The most distinctive feature of this site is a tryptophan, the only one in the target, which sits on a strand and offers a broad, greasy, aromatic surface. Around it lie a phenylalanine and a cysteine, and beyond them a fringe of charged side chains of both signs. A binder here has to cover the greasy middle and match the charges at the edge. The target is an HMA domain-containing protein from Poaceae, the grass family.

Target sequence: MDYRQFYCMTLRMSIDCNGCYQKIRRALLQMQELESHLIDRKHGRVSVWGAFSPQDVAIKIRKRTNRRVEILELREAAGPGGGDEQGAGGGQMPPN

Starting design, an 85-residue minibinder: QLELELDFALNKSKLSEERKKELRSIAESMLHIIKTSDSEEIREFFIEMFERFLKLIESGNSKSLKKLIFMAEFAIRIYYENNNQ

The two are predicted to dock like this:
């Protein structure tokens, strides 16, 4: 089980060709800590969701793609004061 | 089609009317993106998320639903910010 917090993170990355796109896509699909991803080629944005360490994910993506990675935004799922979804970590959709 | 499935799922659910209104607003935003985005990848992402909403509404899994709301609101905001800049 992964005890890390659940994050939404958006990265700026230059995606100027299909080869670059495919390299980024492959790197994301190999990362088990990512529950979902969205690559927006037109705007050079890569968004990722999951229970992960943001710095580790950003570093892995940079290393696997050999491309500059800039963290534009990072949101952690609701903390202790935010409501009912507080927990020791995020994760896959738990059962009811 | 998806609109009808959403209506059916919400009407059958035991969620509060306030939560149903919230979910309908989010789902309508996702449907708009699905119908208007010129990116197949963006459309597929939001179709998948919409289908996950339908499943969670039907099952009544409120913890998972809250996480999915968080994900959807972030994704919707990012989409419109990118397309308005």
């Amino acid at each position: 089980m992964d005890y890390r917090q659940f994050y939404c993170m958006t990265l700026r990355m230059s995606i100027d060709c299909n080869g670059c796109y495919q390299k980024i896509r492959r790197a994301l699909l190999q990362m088990q800590e990512l529950e979902s991803h969205l690559i927006d080629r037109k705007h050079g944005r890569v968004s990722v969701w999951g229970a992960f360490s943001p710095q580790d994910v950003a570093i892995k993506i940079r290393k696997r793609t050999n491309r500059r990675v800039e963290i534009l935004e990072l949101r952690e799922a609701a903390g202790p004061g935010g409501g009912d979804e507080q927990g020791a970590g995020g994760g896959q959709m738990p059962p009811n | 089609q998806l609109e009808l499935e959403l209506d059916f799922a919400l009407n059958k659910s035991k969620l509060s009317e306030e939560r149903k209104k919230e979910l309908r607003s989010i789902a309508e935003s996702m449907l708009h993106i699905i119908k208007t985005s010129d990116s197949e990848e963006i459309r597929e992402f939001f179709i998948e998320m919409f289908e996950r909403f339908l499943k969670l509404i039907e099952s009544g899994n409120s913890k998972s639903l809250k996480k999915l709301i968080f994900m959807a609101e972030f994704a919707i905001r990012i989409y419109y910010e990118n397309n308005n800049q």

Every structure and every effect on binding described here comes from a prediction model, not from a laboratory test.

The tryptophan is Trp49. In the starting design, helices 3 and 4 of the binder do the work. Phe45, Met71, Phe74 and Ala75 lie against Trp49, while Arg52 and Lys67 form salt bridges with the target's Glu35. Each variant below changes the working design, the best one so far.

The first variant carries lysine 66 to glutamate, lysine 67 to asparagine and glutamine 85 to glutamate. On helix 4, Lys66 rests on the target's Glu85, and Lys67 covers Phe6 and pairs with Glu35; Gln85, in the end loop, grazes Arg45. The variant is predicted to bind worse. None of the three new residues keeps a steady contact, and the binder resettles. Neutral asparagine cannot replace lysine's charge pairing with Glu35, a likely part of the loss.

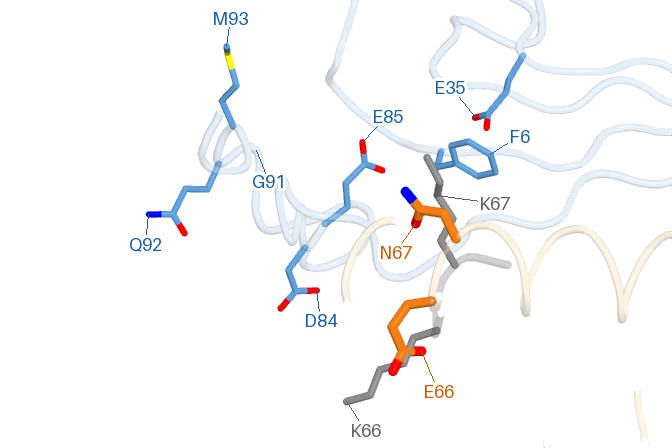
Lysine 67 to asparagine and lysine 66 to glutamate, near target residues Phe6, Glu35 and Glu85; old side chains are gray, new ones orange and the target's residues blue. Dashes in these pictures mark polar contacts in a single prediction; the text counts only contacts that most of the models share.

The next variant combines aspartate 38 to lysine, leucine 68 to phenylalanine and methionine 71 to isoleucine. Asp38 grazes the target's Lys42 from a loop, Leu68 has no steady contact, and Met71 lies against Phe6 and Trp49. This variant is predicted to bind far worse. Yet Ile71 still covers Phe6 and Trp49, and the other two new residues touch nothing steadily. The binder shifts, but the contacts do not explain so large a drop.

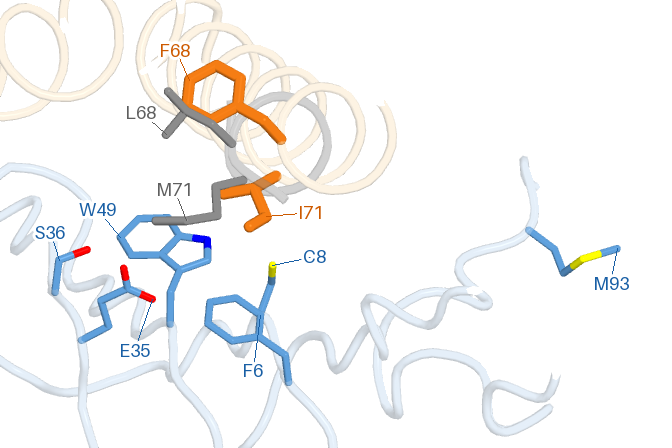
Methionine 71 to isoleucine and leucine 68 to phenylalanine, with target residues Phe6, Glu35 and Trp49 among those drawn.

Now come methionine 71 to glutamate and asparagine 82 to tyrosine. Asn82, near the end of helix 4, hydrogen-bonds to the target's Asp40, and its backbone bonds to His43. Binding is predicted to be worse. Tyr82 now lies against His43 and Arg45 and hydrogen-bonds to Arg45, but the Asp40 bond is gone. Glu71 still reaches Phe6 and Trp49, though it sits close to Glu35; repulsion between the two acids probably hurts.

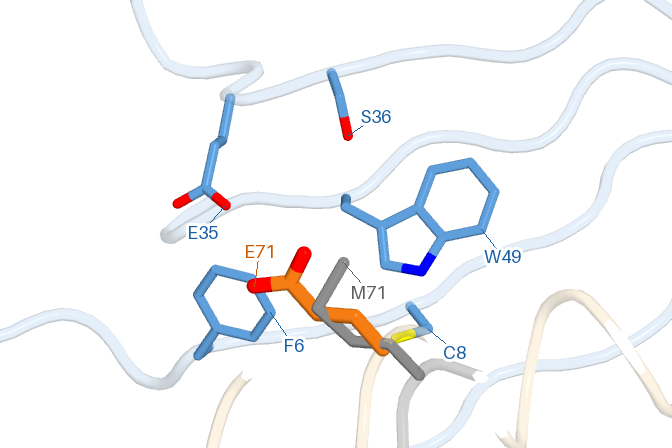
Methionine 71 to glutamate, with target residues Phe6, Glu35, Ser36 and Trp49 among those drawn.

In another variant the substitutions are phenylalanine 45 to glycine, arginine 52 to glutamine and lysine 67 to arginine. Phe45, on helix 3, covers the target's His37, Leu38 and Trp49; Arg52 and Lys67 both pair with Glu35. The model again expects worse binding. Arg67 keeps every contact of the lysine, whereas Gly45 merely grazes Leu38 and Gln52 only brushes Glu35 and Ser36. The binder's Glu41 also loses its hydrogen bonds to Tyr21 and Ile39. Losing an aromatic ring and a charge together plausibly costs binding, but their shares cannot be separated.

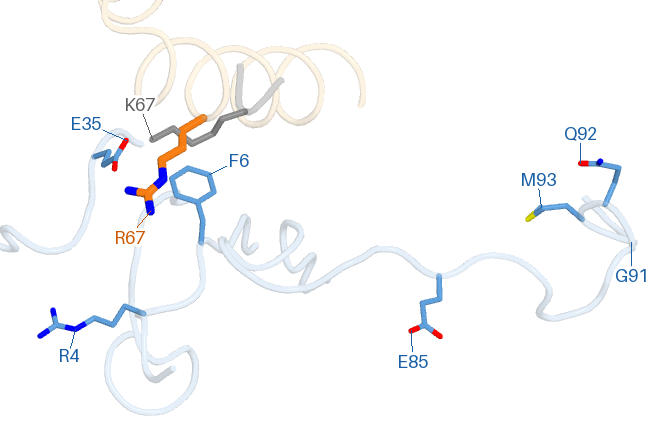
Lysine 67 to arginine, with target residues Phe6 and Glu35 among those drawn.

The following variant has glutamate 22 to arginine, phenylalanine 70 to isoleucine and asparagine 82 to leucine. Glu22 faces away from the target, Phe70 spreads over Phe6, Cys8, Arg75, Glu76 and Ala77, and Asn82 holds Asp40 and His43. This one is predicted to bind better and becomes the working design. Ile70 keeps only Arg75 and Ala77. Leu82 loses Asp40 but retains the backbone bond to His43 and gains contact with Arg45. Phe74 also reaches Met9. With fewer contacts at position 70, the list does not readily account for the gain.

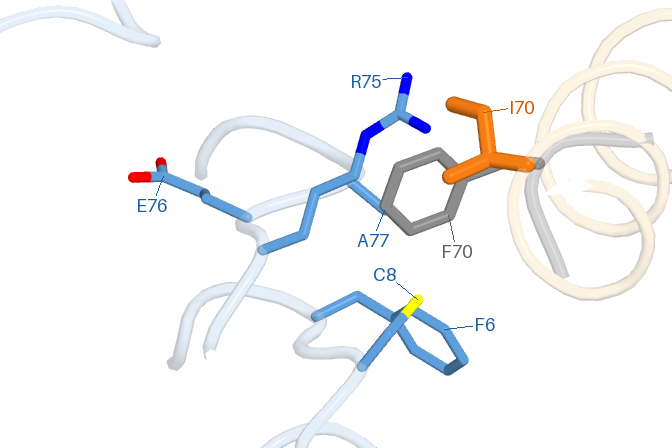
Phenylalanine 70 to isoleucine, with target residues Phe6, Cys8, Arg75, Glu76 and Ala77.

Two substitutions follow: methionine 71 to isoleucine, and leucine 82 to arginine. Met71 rests on the target's Phe6 and Trp49, Leu82 on His43 and Arg45. The pair is predicted to bind better, so both are carried forward. Ile71 adds Ser36 to its contacts. Arg82 forms a salt bridge with Asp40, a likely benefit of opposite charges, despite lying near Arg45. Meanwhile the binder's Glu41 gives up its hydrogen bonds to Tyr21 and Ile39 for a salt bridge with the target's Arg41.

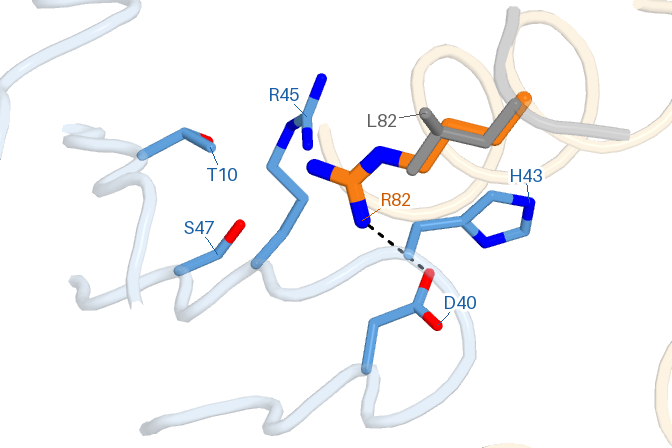
Leucine 82 to arginine, with target residues Asp40, His43 and Arg45 among those drawn.

Next are leucine 10 to valine, glutamate 18 to arginine and isoleucine 71 to methionine. Residues 10 and 18 do not touch the target; Ile71 covers Phe6, Ser36 and Trp49. The variant is predicted to bind worse. Met71 loses Ser36, and the binder's Glu41 returns to Tyr21 and Ile39, leaving the target's Arg41. That lost charge pairing may contribute.

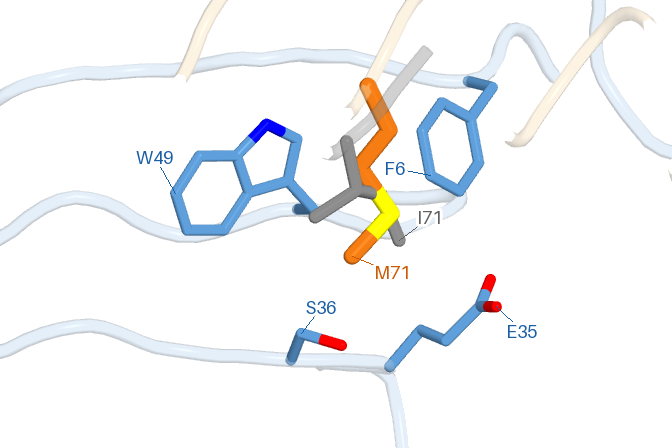
Isoleucine 71 to methionine, with target residues Phe6, Glu35, Ser36 and Trp49.

Isoleucine 78 to glutamine and tyrosine 80 to arginine come together in the next variant. Ile78 only skims the target's Thr10, Ser47 and Glu73, and Tyr80 has no steady contact. Predicted binding is about the same, and the working design stays. Gln78 now hydrogen-bonds to all three neighbors, as suits a polar side chain among polar partners, but why this brings no gain is unclear.

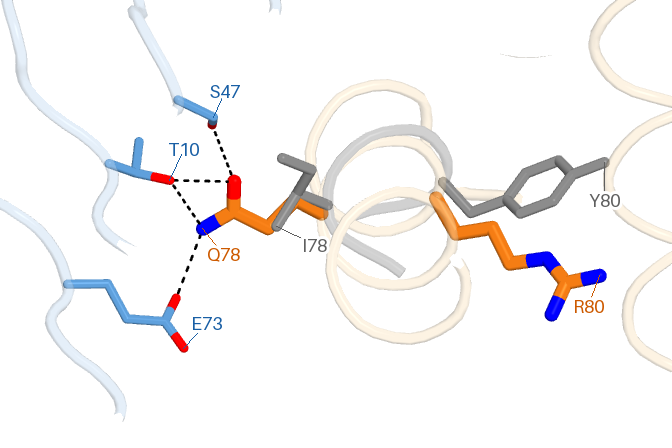
Isoleucine 78 to glutamine and tyrosine 80 to arginine, with target residues Thr10, Ser47 and Glu73.

Glutamate 18 to arginine and isoleucine 71 to methionine now appear without the change at position 10. As before, residue 18 is off the interface and Ile71 lies on Phe6, Ser36 and Trp49. Binding is predicted to be far worse. Met71 again loses Ser36, and Glu41 again leaves the target's Arg41. The drop therefore does not need the valine at position 10, but the contacts do not show why it is larger here.

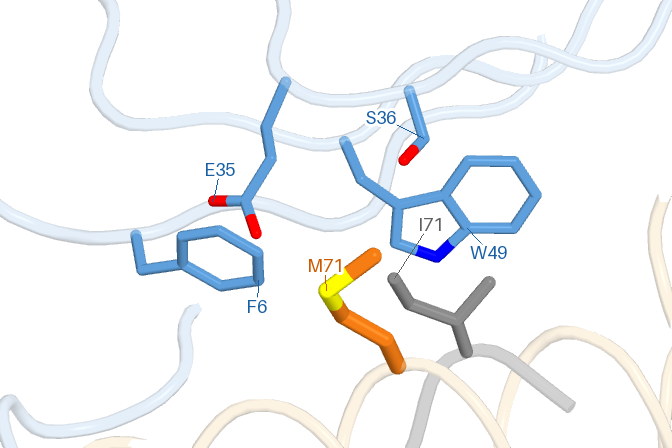
Isoleucine 71 to methionine without the change at position 10, with target residues Phe6, Glu35, Ser36 and Trp49.

A further variant joins glutamate 41 to phenylalanine, isoleucine 42 to serine and lysine 67 to serine. The binder's Glu41 touches Tyr21 and pairs with the target's Arg41, Ile42 grazes Leu38 and Asp40, and Lys67 covers Phe6 and pairs with Glu35. The result is predicted to bind far worse. The model finds no trustworthy arrangement, so new contacts cannot be read. Removing two charged partners at once is a plausible cause.

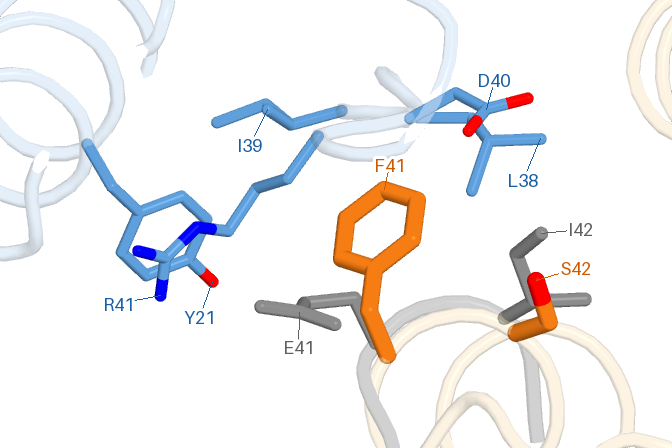
Glutamate 41 to phenylalanine and isoleucine 42 to serine, laid onto the earlier design's pose, with target residues Tyr21, Leu38 and Arg41 among those drawn.

Serine 62 to tyrosine is paired with isoleucine 78 to leucine. Ser62 does not contact the target, and Ile78 skims Thr10, Ser47 and Glu73. The pair is predicted to bind worse. Leu78 skims the same three residues, Tyr62 touches nothing, and Ile71 even gains contact with Glu35, so the contacts offer no explanation.

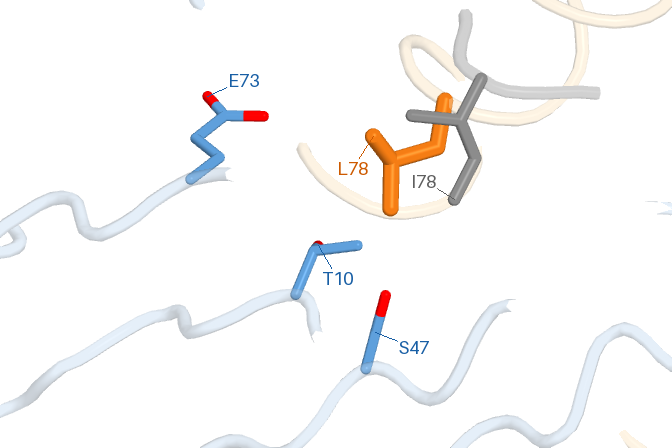
Isoleucine 78 to leucine, with target residues Thr10, Ser47 and Glu73.

Arginine 77 to tryptophan comes with isoleucine 78 to valine. Arg77 forms a salt bridge with the target's Glu73, though it lies near Arg75; Ile78 makes its usual marginal contacts. Predicted binding is far worse. Trp77 still lies against Glu73 but, being uncharged, cannot form the salt bridge, which probably matters. Val78 no longer reaches Glu73, and Glu41 loses its salt bridge with the target's Arg41.

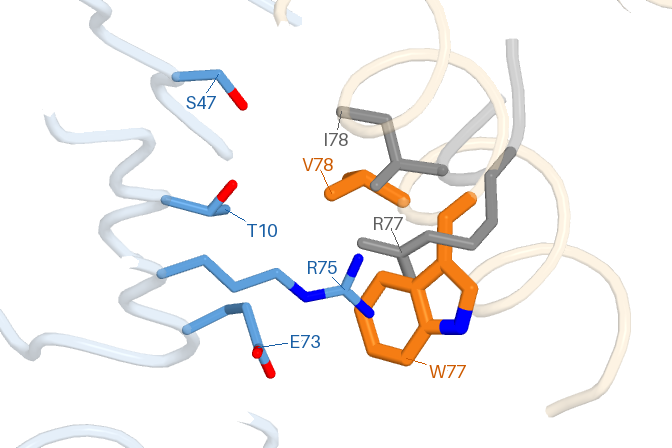
Arginine 77 to tryptophan and isoleucine 78 to valine, with target residues Thr10, Ser47, Glu73 and Arg75.

The substitutions glutamate 41 to tryptophan, phenylalanine 45 to leucine and phenylalanine 74 to methionine form another variant. Glu41 pairs with the target's Arg41, Phe45 covers His37, Leu38 and Trp49, and Phe74 covers Cys8, Trp49, Glu73 and Arg75. Far worse binding is predicted. Once more no reliable arrangement emerges. One charge and two aromatic rings vanish together, which may explain the failure without singling out any of them.

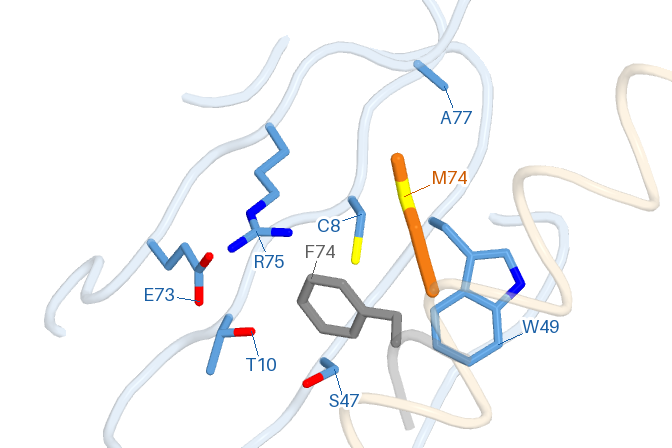
Phenylalanine 74 to methionine, with target residues Cys8, Trp49, Glu73 and Arg75 among those drawn.

Lysine 66 to glutamine, isoleucine 71 to methionine and alanine 75 to isoleucine are tried together. Lys66 has no steady contact now, Ile71 covers Phe6, Ser36 and Trp49, and Ala75 rests on Trp49. The variant is predicted to bind far worse. Met71 keeps only Trp49, Ile75 stays on Trp49, and Gln66 grazes Asp84. The binder shifts, Lys67 leaves Phe6, and Glu41 leaves the target's Arg41. Reduced greasy cover over Phe6 is a reasonable suspect.

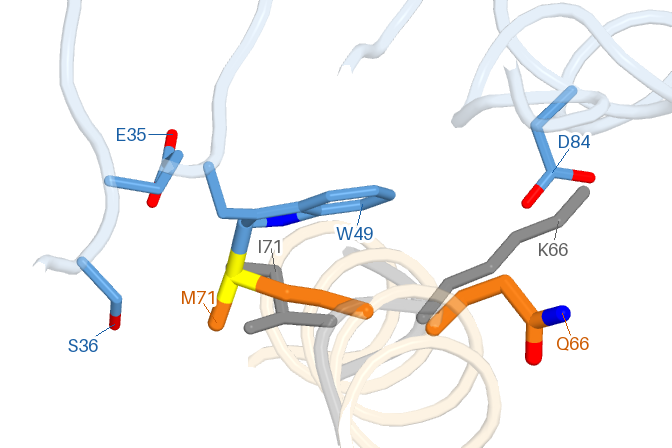
Isoleucine 71 to methionine and lysine 66 to glutamine, the old binder laid onto the new pose, with target residues Glu35, Ser36, Trp49 and Asp84.

Lysine 66 to arginine, isoleucine 71 to serine and arginine 82 to glycine make up the next variant. Residue 66 is again free of the target, Ile71 covers Phe6, Ser36 and Trp49, and Arg82 pairs with Asp40 beside His43 and Arg45. It is predicted to bind far worse. Ser71 only grazes Phe6, Cys8 and Trp49, and Gly82 keeps just a backbone hydrogen bond to His43. Small residues that supply neither greasy cover nor charge likely suit these spots poorly.

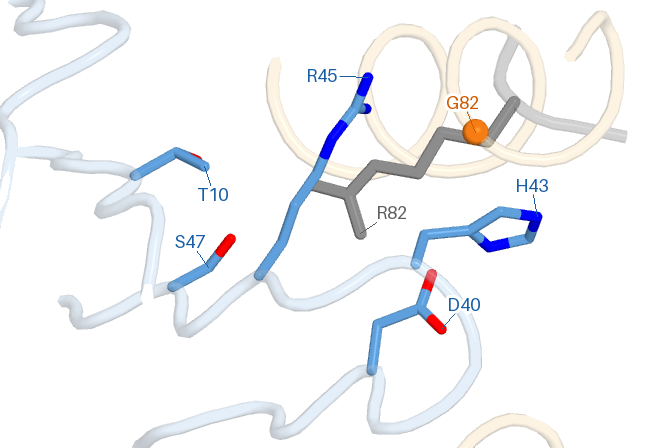
Arginine 82 to glycine, with target residues Asp40, His43 and Arg45 among those drawn.

Phenylalanine 74 to arginine is joined by arginine 82 to asparagine. Phe74 lies over Cys8, Trp49, Glu73 and Arg75; Arg82 pairs with Asp40. Predicted binding is about the same, and neither substitution is kept. Arg74 still covers Cys8 and Trp49 but sits near Arg75, a like charge. Asn82 hydrogen-bonds to Asp40 and Arg45. The salt bridges of Glu41 and Lys67 disappear, so gains and losses may roughly cancel.

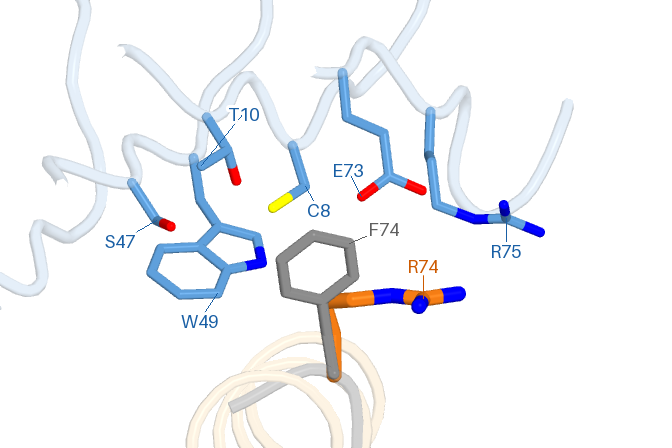
Phenylalanine 74 to arginine, with target residues Cys8, Trp49, Glu73 and Arg75 among those drawn.

Lysine 63 to alanine accompanies arginine 77 to glutamate. Lys63 does not touch the target, while Arg77 pairs with Glu73 near Arg75. This variant is predicted to bind worse. Glu77 pairs with Arg75 instead, and Phe74 loses Glu73. Swapping the charge gains one partner but gives up the attraction to Glu73, a trade that seems unfavorable.

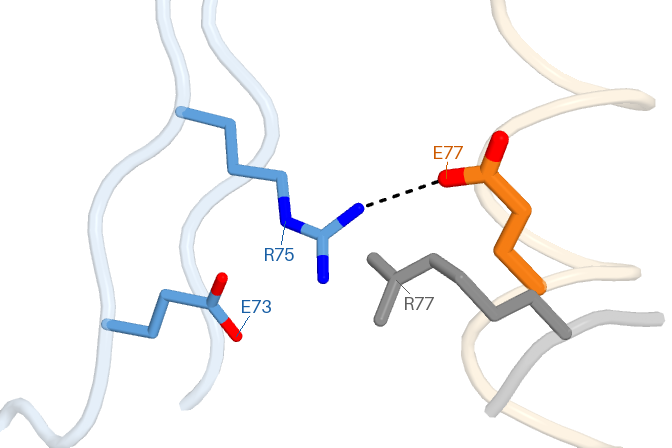
Arginine 77 to glutamate, with target residues Glu73 and Arg75.

The best design overall is therefore the one holding Arg22, Ile70, Ile71 and Arg82, and it is predicted to bind better than the starting design.

Final design: QLELELDFALNKSKLSEERKKRLRSIAESMLHIIKTSDSEEIREFFIEMFERFLKLIESGNSKSLKKLIIIAEFAIRIYYERNNQ

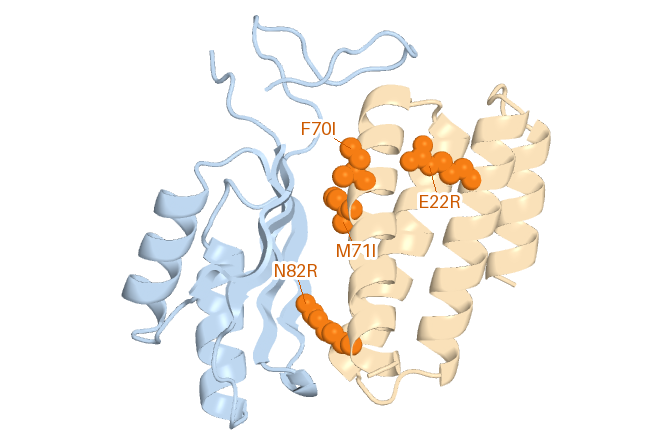
The whole final complex, target pale blue and binder pale orange, with the side chains that differ from the start as orange spheres.

What does this target want from a binder? The predictions favor greasy cover over Phe6 and Trp49, framed by matched charges. At position 71, isoleucine serves the working design best: glutamate, serine and a return to methionine all accompany losses, though always alongside other changes, and isoleucine itself appears in one poor early variant. Aromatic Phe45 looks valuable beside Trp49, since both variants that replace it fall. Phe74 fits well, but arginine there is tolerated when asparagine is at 82. Isoleucine at 70 arrives with a gain that is not isolated.

Around the rim, the predictions favor an acid at 41 for the target's Arg41, and bases at 52 and 67 for Glu35, with arginine apparently able to stand in for lysine at 67. They also favor arginine at 77 for Glu73, and at 82 a side chain that can engage Asp40, either arginine or perhaps asparagine. Position 78 accepts glutamine without gain. The things to avoid are acids near Glu35, small residues at 45, 71 or 82, and uncharged replacements for the charged rim. Because nearly every variant combines substitutions, these remain leanings rather than proven rules.